User: What is the target, and where does this 65-residue minibinder sit on it?

Target: MKLVRDDVRLYLITGTVDMRMGIDGYIAVVQNRLHMNVFDNSIFLFCNKDHSKLKMLYWDSTGFWLFYKRLEKGNHFKWIRDEENHSAVISEEQYGWLMQGLKIDQKRSIEAVSKKYA

Starting binder: MPEPARLLLRLLAKFLVSIEGEGGLPGRWTLIMSARASEESRAEVRRTLAYVRREHGIEIEEAED

Predicted complex (target, then binder):
């Protein structure tokens, strides 16, 4: 059981997507819009507009899985919004922060503010 | 357990069970399966989700794509 599944990559898809899509819709986003490999031991994380819904797409060599978390009313993820990059690789630690409602890019946000006033 | 069920269980443990035990944002989980999934795959998923509920007290709903 020391398969590559223990080192799965996490791709956070920046921005928002329509959460009414089926599995094939998310595959198409990854393959055709983002030009990424859906089969390469990776989990792709998507969020809706109000940041209350998360979907995670994974290929397990026999089929696709879609894991969906719907937050209770009044709760939101602090999702990454990036106009220049359509995806970001995140660590398992960052995933944990995201799932606890924490900001996961704190080092970079401070740098951006400093450059504005320089 | 068959290898596919062990992989699903490990993914659930790593990315779902641990978060629910560590104060993750409150919400509900659903596992969405392809409409083309075999009955064997569906049975393995159901057994795995029953195990997670029994061992960790976490309810994961099932849905068809």
């Amino acid at each position: 059981m020391k398969l590559v599944r223990d080192d799965v990559r996490l791709y956070l898809i920046t921005g928002t997507v329509d959460m009414r899509m089926g599995i094939d819709g998310y595959i198409a986003v990854v393959q055709n819009r983002l030009h990424m490999n859906v089969f390469d031991n990776s989990i792709f994380l998507f969020c809706n507009k109000d940041h209350s819904k998360l979907k995670m797409l994974y290929w397990d060599s026999t089929g696709f899985w879609l894991f969906y978390k719907r937050l209770e009313k009044g709760n939101h993820f602090k999702w990454i919004r990036d106009e220049e990059n359509h995806s970001a690789v995140i660590s398992e630690e960052q995933y944990g922060w995201l799932m606890q409602g924490l900001k996961i890019d704190q080092k970079r946000s401070i740098e951006a503010v400093s450059k504005k006033y320089a | 357990m068959p290898e596919p069920a062990r992989l699903l269980l490990r993914l659930l443990a790593k990315f779902l069970v641990s978060i629910e035990g560590e104060g993750g944002l409150p919400g509900r989980w659903t596992l969405i399966m392809s409409a083309r999934a075999s009955e064997e795959s569906r049975a393995e998923v159901r057994r795995t989700l029953a195990y997670v509920r029994r061992e960790h007290g976490i309810e994961i709903e099932e849905a068809e794509d």

Advisor: The target is TnpB, an IS66 family insertion sequence element accessory protein from Erysipelotrichaceae, or possibly one domain of it. The site spans the target strand from F64 to L71, nearby loops, and a helix bearing Y95 and M99. All structures and outcomes here are computed predictions rather than measurements.

User: Binder loop residue L25 touches target L71, F77 and M99 to G101, while binder strand residue W29 lies against target M56, F67 to K69 and M99. Does L to N at position 25 with W to F at position 29 make a better binder?

Advisor: No, it is predicted to be far poorer, with no reliable placement. Both substitutions probably reduce hydrophobic burial, but their effects cannot be separated.

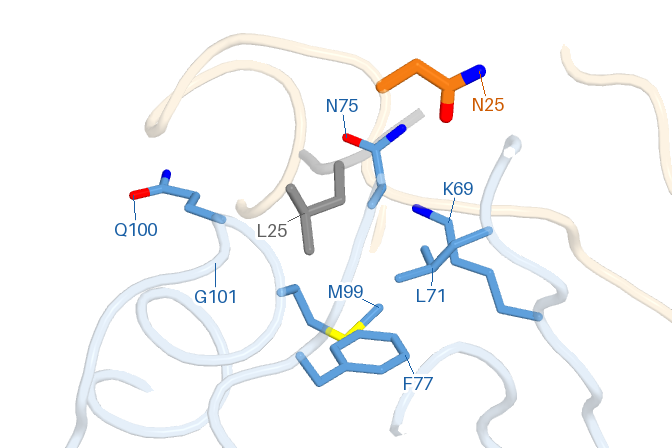
L to N at position 25, overlaid on the parent's pose, with the old side chain gray, the new orange, and target residues including L71 and F77 blue. Only one of the repeated predictions is pictured each time, with dashes for its possible hydrogen bonds; the text goes by what most predictions agree on, which may be fewer bonds.

User: Binder helix residue F15 touches target L10, I43 and Y95, and binder loop residue S34 grazes target I23. Is the binder better or worse with F to W at position 15 and S to D at position 34?

Advisor: Neither; it is predicted to stay comparable, so the parent stands. The tryptophan keeps those contacts and adds target E92, while the aspartate rests on target I23. Position 15 seems to tolerate a larger aromatic.

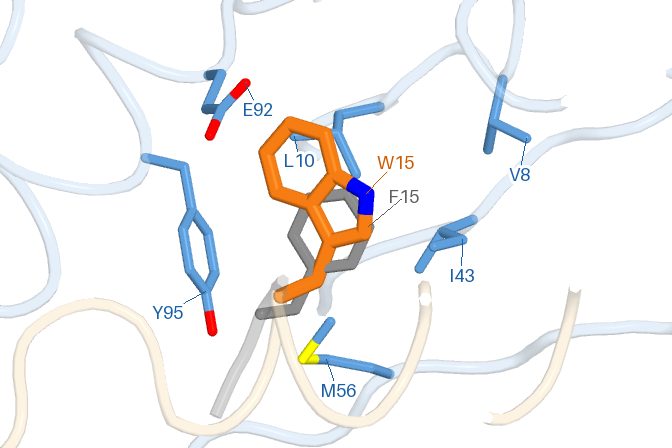
F to W at position 15, beside target L10, I43 and Y95.

User: Binder loop residue E22 hydrogen-bonds through its backbone to target Q100. Binder strand residue I32 pairs with target L66 and leans on it and Y68. Will E to N at position 22 with I to T at position 32 strengthen engagement?

Advisor: Yes, predicted engagement is stronger, and this variant becomes the parent. Both backbone bonds persist, the isoleucine's packing disappears, and binder S34 gains a backbone bond with target F64. Longer strand pairing may explain the gain, though neither substitution can be credited alone.

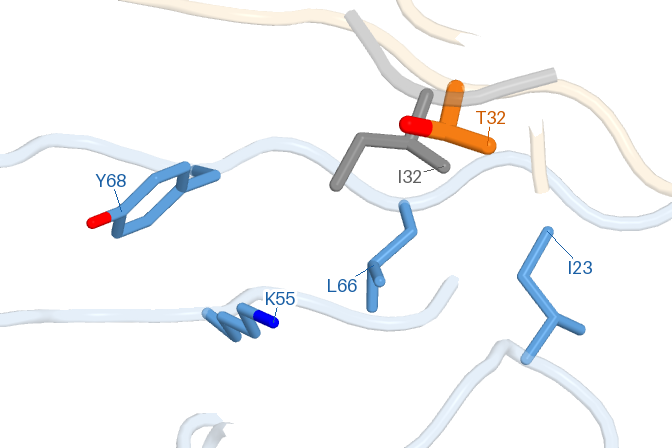
I to T at position 32, beside target L66 and Y68.

User: Binder S34 now pairs with target F64, and the binder's terminal D65 hydrogen-bonds to target I23. True or false: S to M at position 34 with D to N at position 65 loosens binding.

Advisor: True, predicted binding is far weaker, and no dependable pose emerges. Methionine's bulk might disturb the end of the strand pairing.

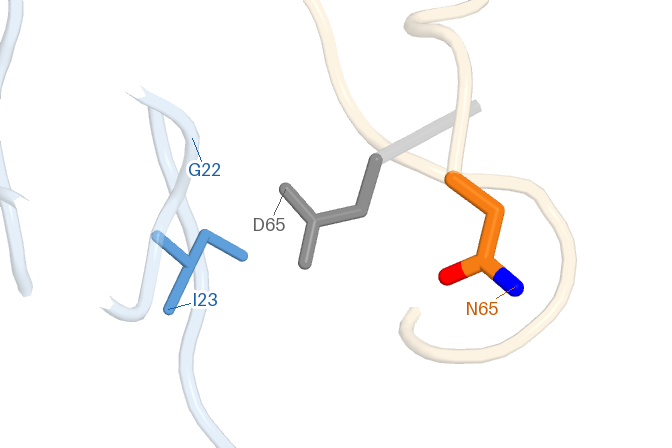
D to N at position 65, beside target G22 and I23.

User: Binder A37, in a loop, and V45, in the second helix, lack steady target contacts. Is A to V at position 37 with V to I at position 45 predicted to bind more strongly?

Advisor: No, it is predicted to bind far more weakly, without a trustworthy pose. The contacts do not explain this.

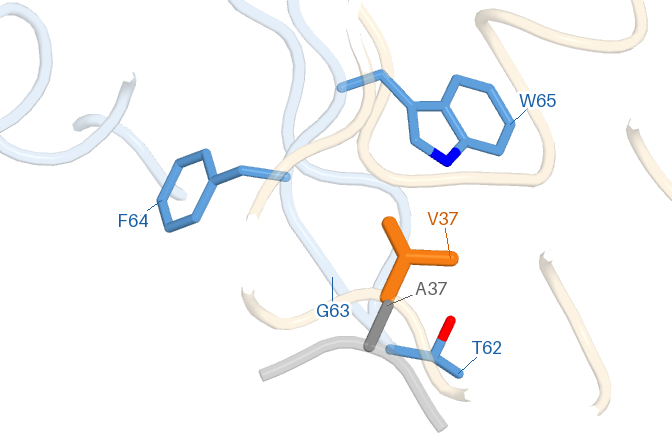
A to V at position 37, overlaid on the parent's pose near target F64 and W65.

User: In the binder strand, G27 brushes target K69 to E72, and L31 rests on target W65 and F67. Is G to D at position 27 with L to V at position 31 beneficial?

Advisor: No, it is modelled as highly detrimental, leaving the placement uncertain. Aspartate may crowd a spot suited to glycine, and valine may fall short of the aromatic rings.

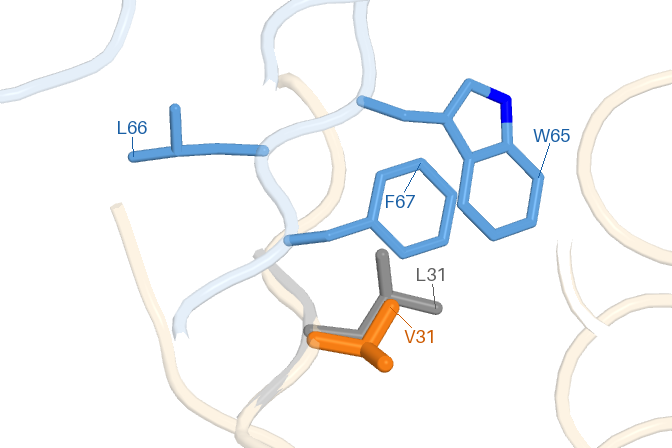
L to V at position 31, beside target W65 and F67.

User: Binder helix residue L12 touches target F67, as does binder W29. Does L to W at position 12 with W to Q at position 29 improve on the parent?

Advisor: No, it is predicted to be far poorer. The new tryptophan reaches target M56 and W65, but the glutamine retains only target F67 and K69. Losing the broad ring at position 29 is a plausible cause.

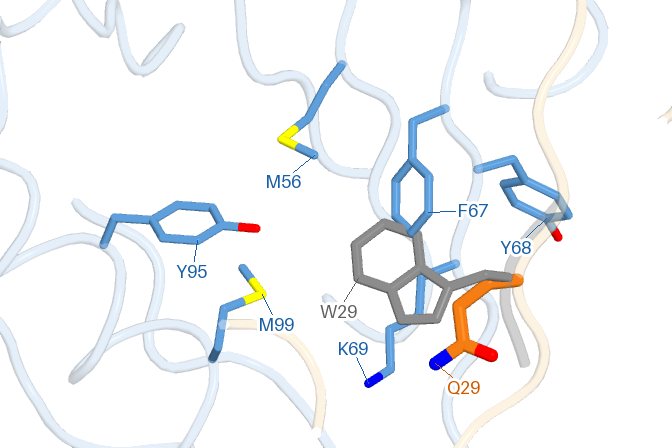
W to Q at position 29, beside target M56, F67 and K69.

User: Binder helix residue R10 touches target V4, and binder R28 pairs backbones with target R70 despite their like charges. Do R to E at position 10 and R to D at position 28 help or hurt?

Advisor: They hurt predicted binding badly, and no pose is convincing. Relieving the apparent repulsion might have been expected to help, so the contacts leave this unexplained.

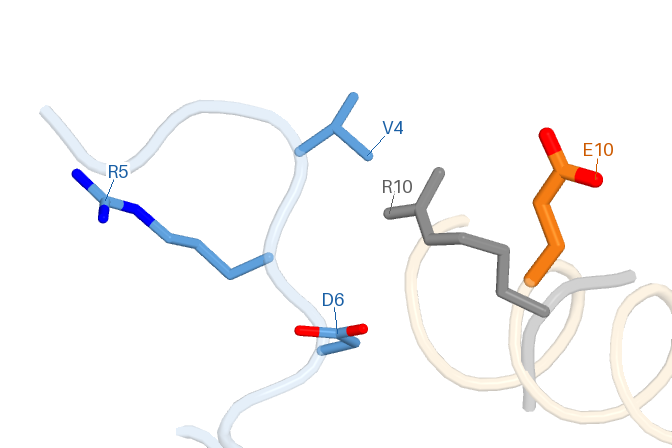
R to E at position 10, overlaid on the parent's pose near target V4, R5 and D6.

User: Binder G27 skims target K69, and binder T32 pairs with target L66. Will G to D at position 27 with T to W at position 32 engage the target more strongly?

Advisor: No, much less strongly in the prediction. The aspartate forms a salt bridge with target K69 and the tryptophan touches target I23, K55, L66 and Y68, but the pose shifts. The paired strand may have little room for bulk at these positions.

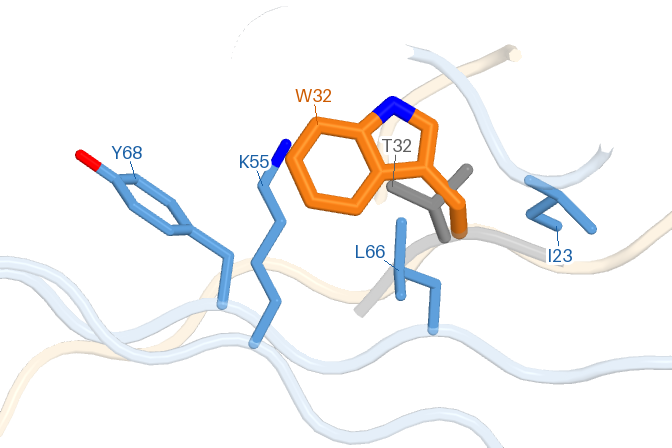
T to W at position 32, beside target I23, K55, L66 and Y68.

User: Binder helix residue K14 forms salt bridges with target D6 and E92, and binder L31 covers target W65 and F67. True or false: K to I at position 14 with L to K at position 31 binds less tightly.

Advisor: True, by a large predicted margin. The isoleucine touches only target L3, and the new lysine only target F67. Lost salt bridges and a charge on a hydrophobic patch could both contribute.

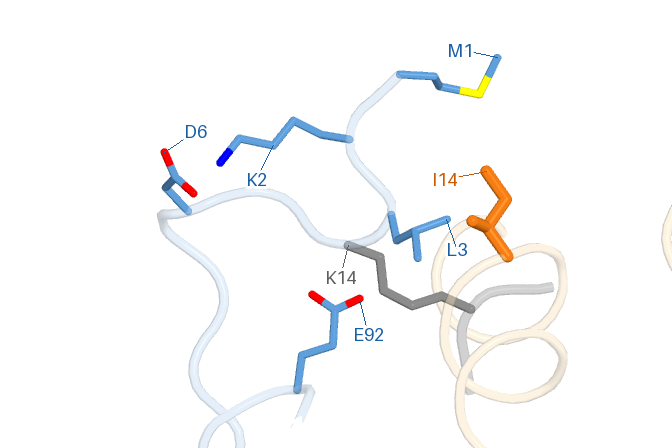
K to I at position 14, beside target L3, D6 and E92.

User: In the binder's first helix, E3 grazes target V4 and I19 touches target M99. Is stronger binding predicted for E to D at position 3 with I to V at position 19?

Advisor: No, the prediction is comparable, and the parent stays. The aspartate has no steady contact, while the valine touches target Y95 and M99, suggesting that a smaller hydrophobic residue suffices.

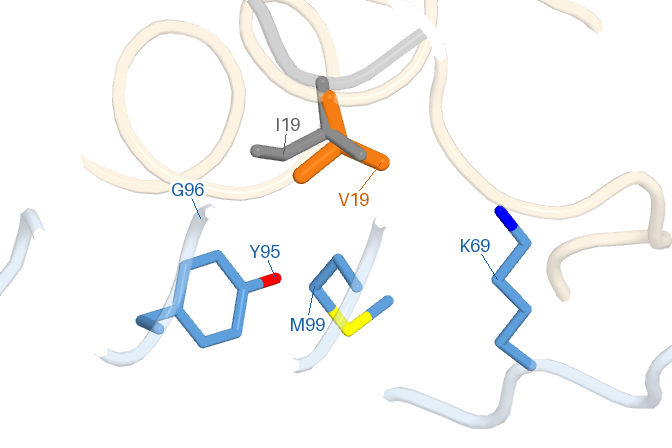
I to V at position 19, beside target Y95 and M99.

User: Binder F15 sits among target L10, I43 and Y95, and binder L31 on target W65 and F67. Does F to M at position 15 with L to Y at position 31 benefit engagement?

Advisor: No, the computed effect is very detrimental. The tyrosine keeps both partners, but the methionine retains only target Y95, and binder L11 loses target Y58 and W65. The pocket around position 15 may need an aromatic ring.

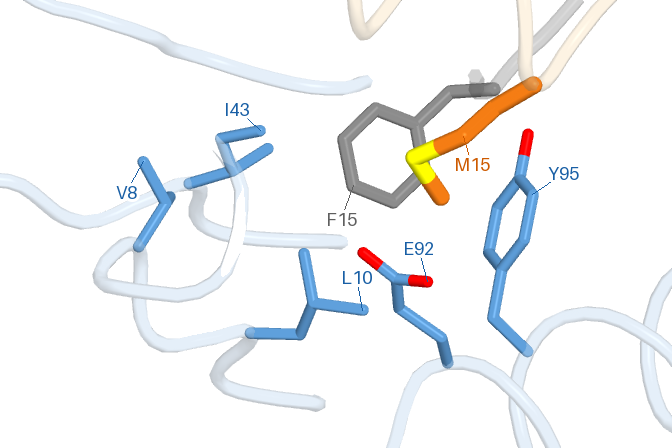
F to M at position 15, beside target L10, I43 and Y95.

User: Binder helix residue L7 touches target D60, and binder strand residue M33 touches target W65. Does L to R at position 7 with M to L at position 33 give a better binder?

Advisor: Yes, it is predicted to be better and becomes the parent. The arginine forms a salt bridge with target D60 and a hydrogen bond to target S61, while the leucine makes only glancing contacts. Complementing that acidic loop probably helps, though the arginine's effect is not isolated.

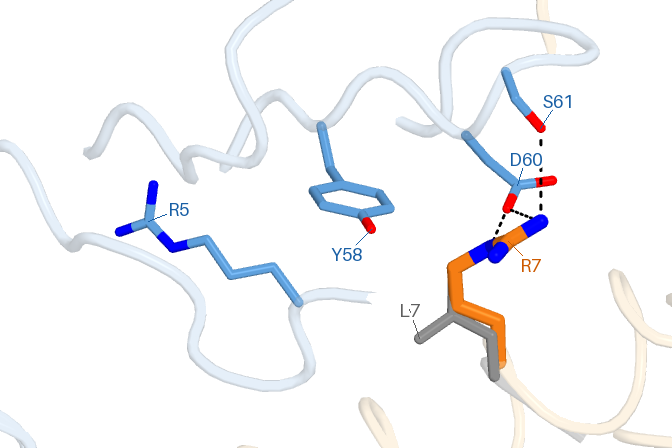
L to R at position 7, beside target D60 and S61.

User: In the binder's first helix, P4 brushes target D60, T62 and W65, and L8 lies on target W65 and F67. Is P to D at position 4 with L to N at position 8 better or worse?

Advisor: Far worse, by prediction. The asparagine hydrogen-bonds to target D60 but leaves target F67, the aspartate makes little contact, and binder R7 loses its salt bridge. A polar residue likely suits the aromatic patch poorly.

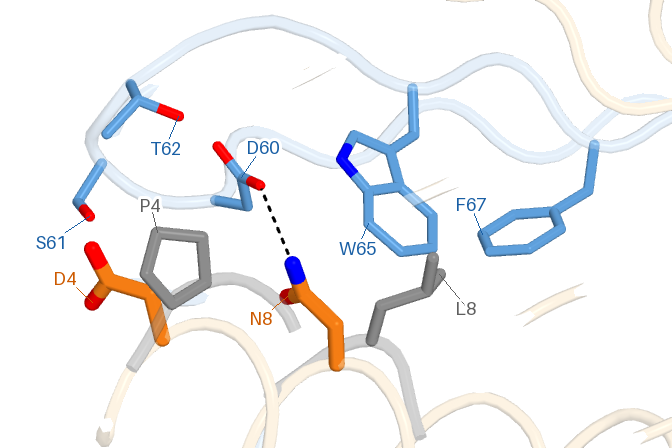
P to D at position 4 and L to N at position 8, beside target D60, W65 and F67.

User: Binder helix residue L16 touches target F67, and binder T32 pairs with target L66. Will L to M at position 16 with T to I at position 32 strengthen engagement?

Advisor: No, modelled engagement is weaker. The methionine keeps target F67 and the isoleucine regains packing on target L66 and Y68, but binder R7 loses its salt bridge and binder W29 loses target F67. Extra packing here may cost fit elsewhere.

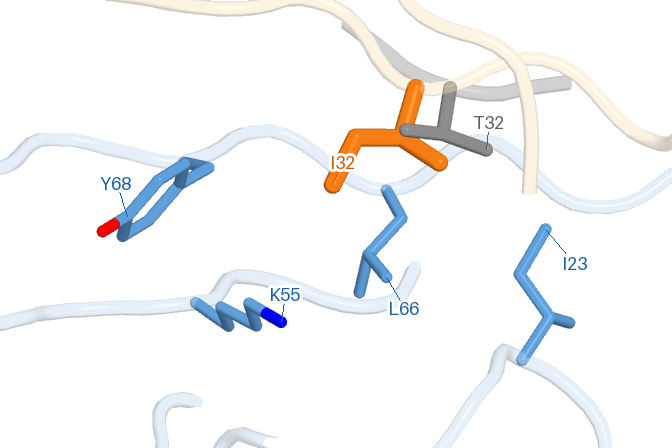
T to I at position 32, beside target L66 and Y68.

User: Binder N22 bonds to target Q100, and binder W29 spans target M56, F67 to K69 and M99. True or false: N to E at position 22 with W to Y at position 29 weakens binding.

Advisor: True, predicted binding is far weaker. The glutamate keeps the backbone bond, while the tyrosine hydrogen-bonds to target K69 but loses target M56, Y68 and M99. A single ring apparently covers too little of this surface.

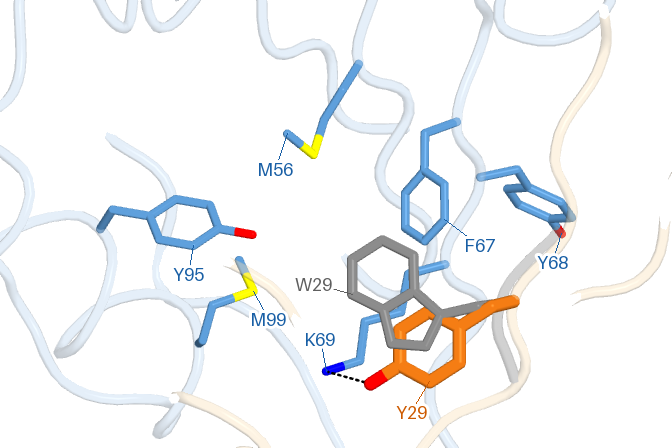
W to Y at position 29, beside target M56, K69 and M99.

User: Which design is best overall?

Advisor: It carries L to R at position 7, E to N at position 22, I to T at position 32 and M to L at position 33. It is predicted to bind far better than the start, with a confidently modelled interface.

Final binder: MPEPARRLLRLLAKFLVSIEGNGGLPGRWTLTLSARASEESRAEVRRTLAYVRREHGIEIEEAED

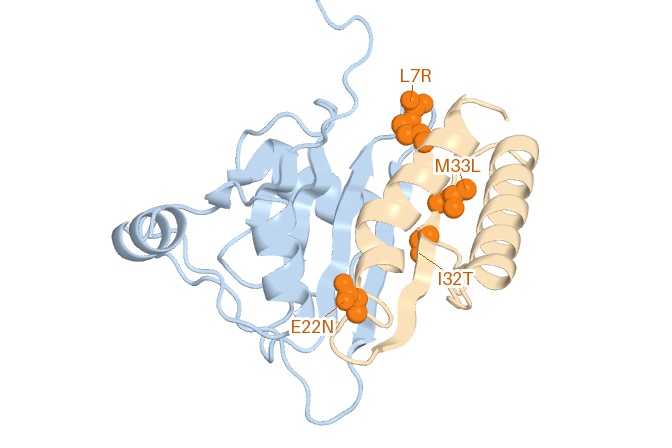
The final complex, with the target pale blue, the binder pale orange, and side chains that differ from the start as orange spheres.

User: What does this target want from a binder?

Advisor: The predictions favor a binder strand pairing with target F64, L66, Y68 and R70, with small residues at binder positions 27, 32 and 34. They favor binder W29 across target M56, F67 and M99, leucines at 8 and 31 on target W65 and F67, an aromatic at 15 near target Y95, and leucine at 25 near target F77. At the rim, binder R7 and K14 complement target D60 and E92.

Because the substitutions come in pairs, these preferences are inferences. They argue against shrinking binder W29, adding bulk at 27 or 32, reversing the charges at 10 and 28 together, or putting polar side chains at 8, 25 or 31.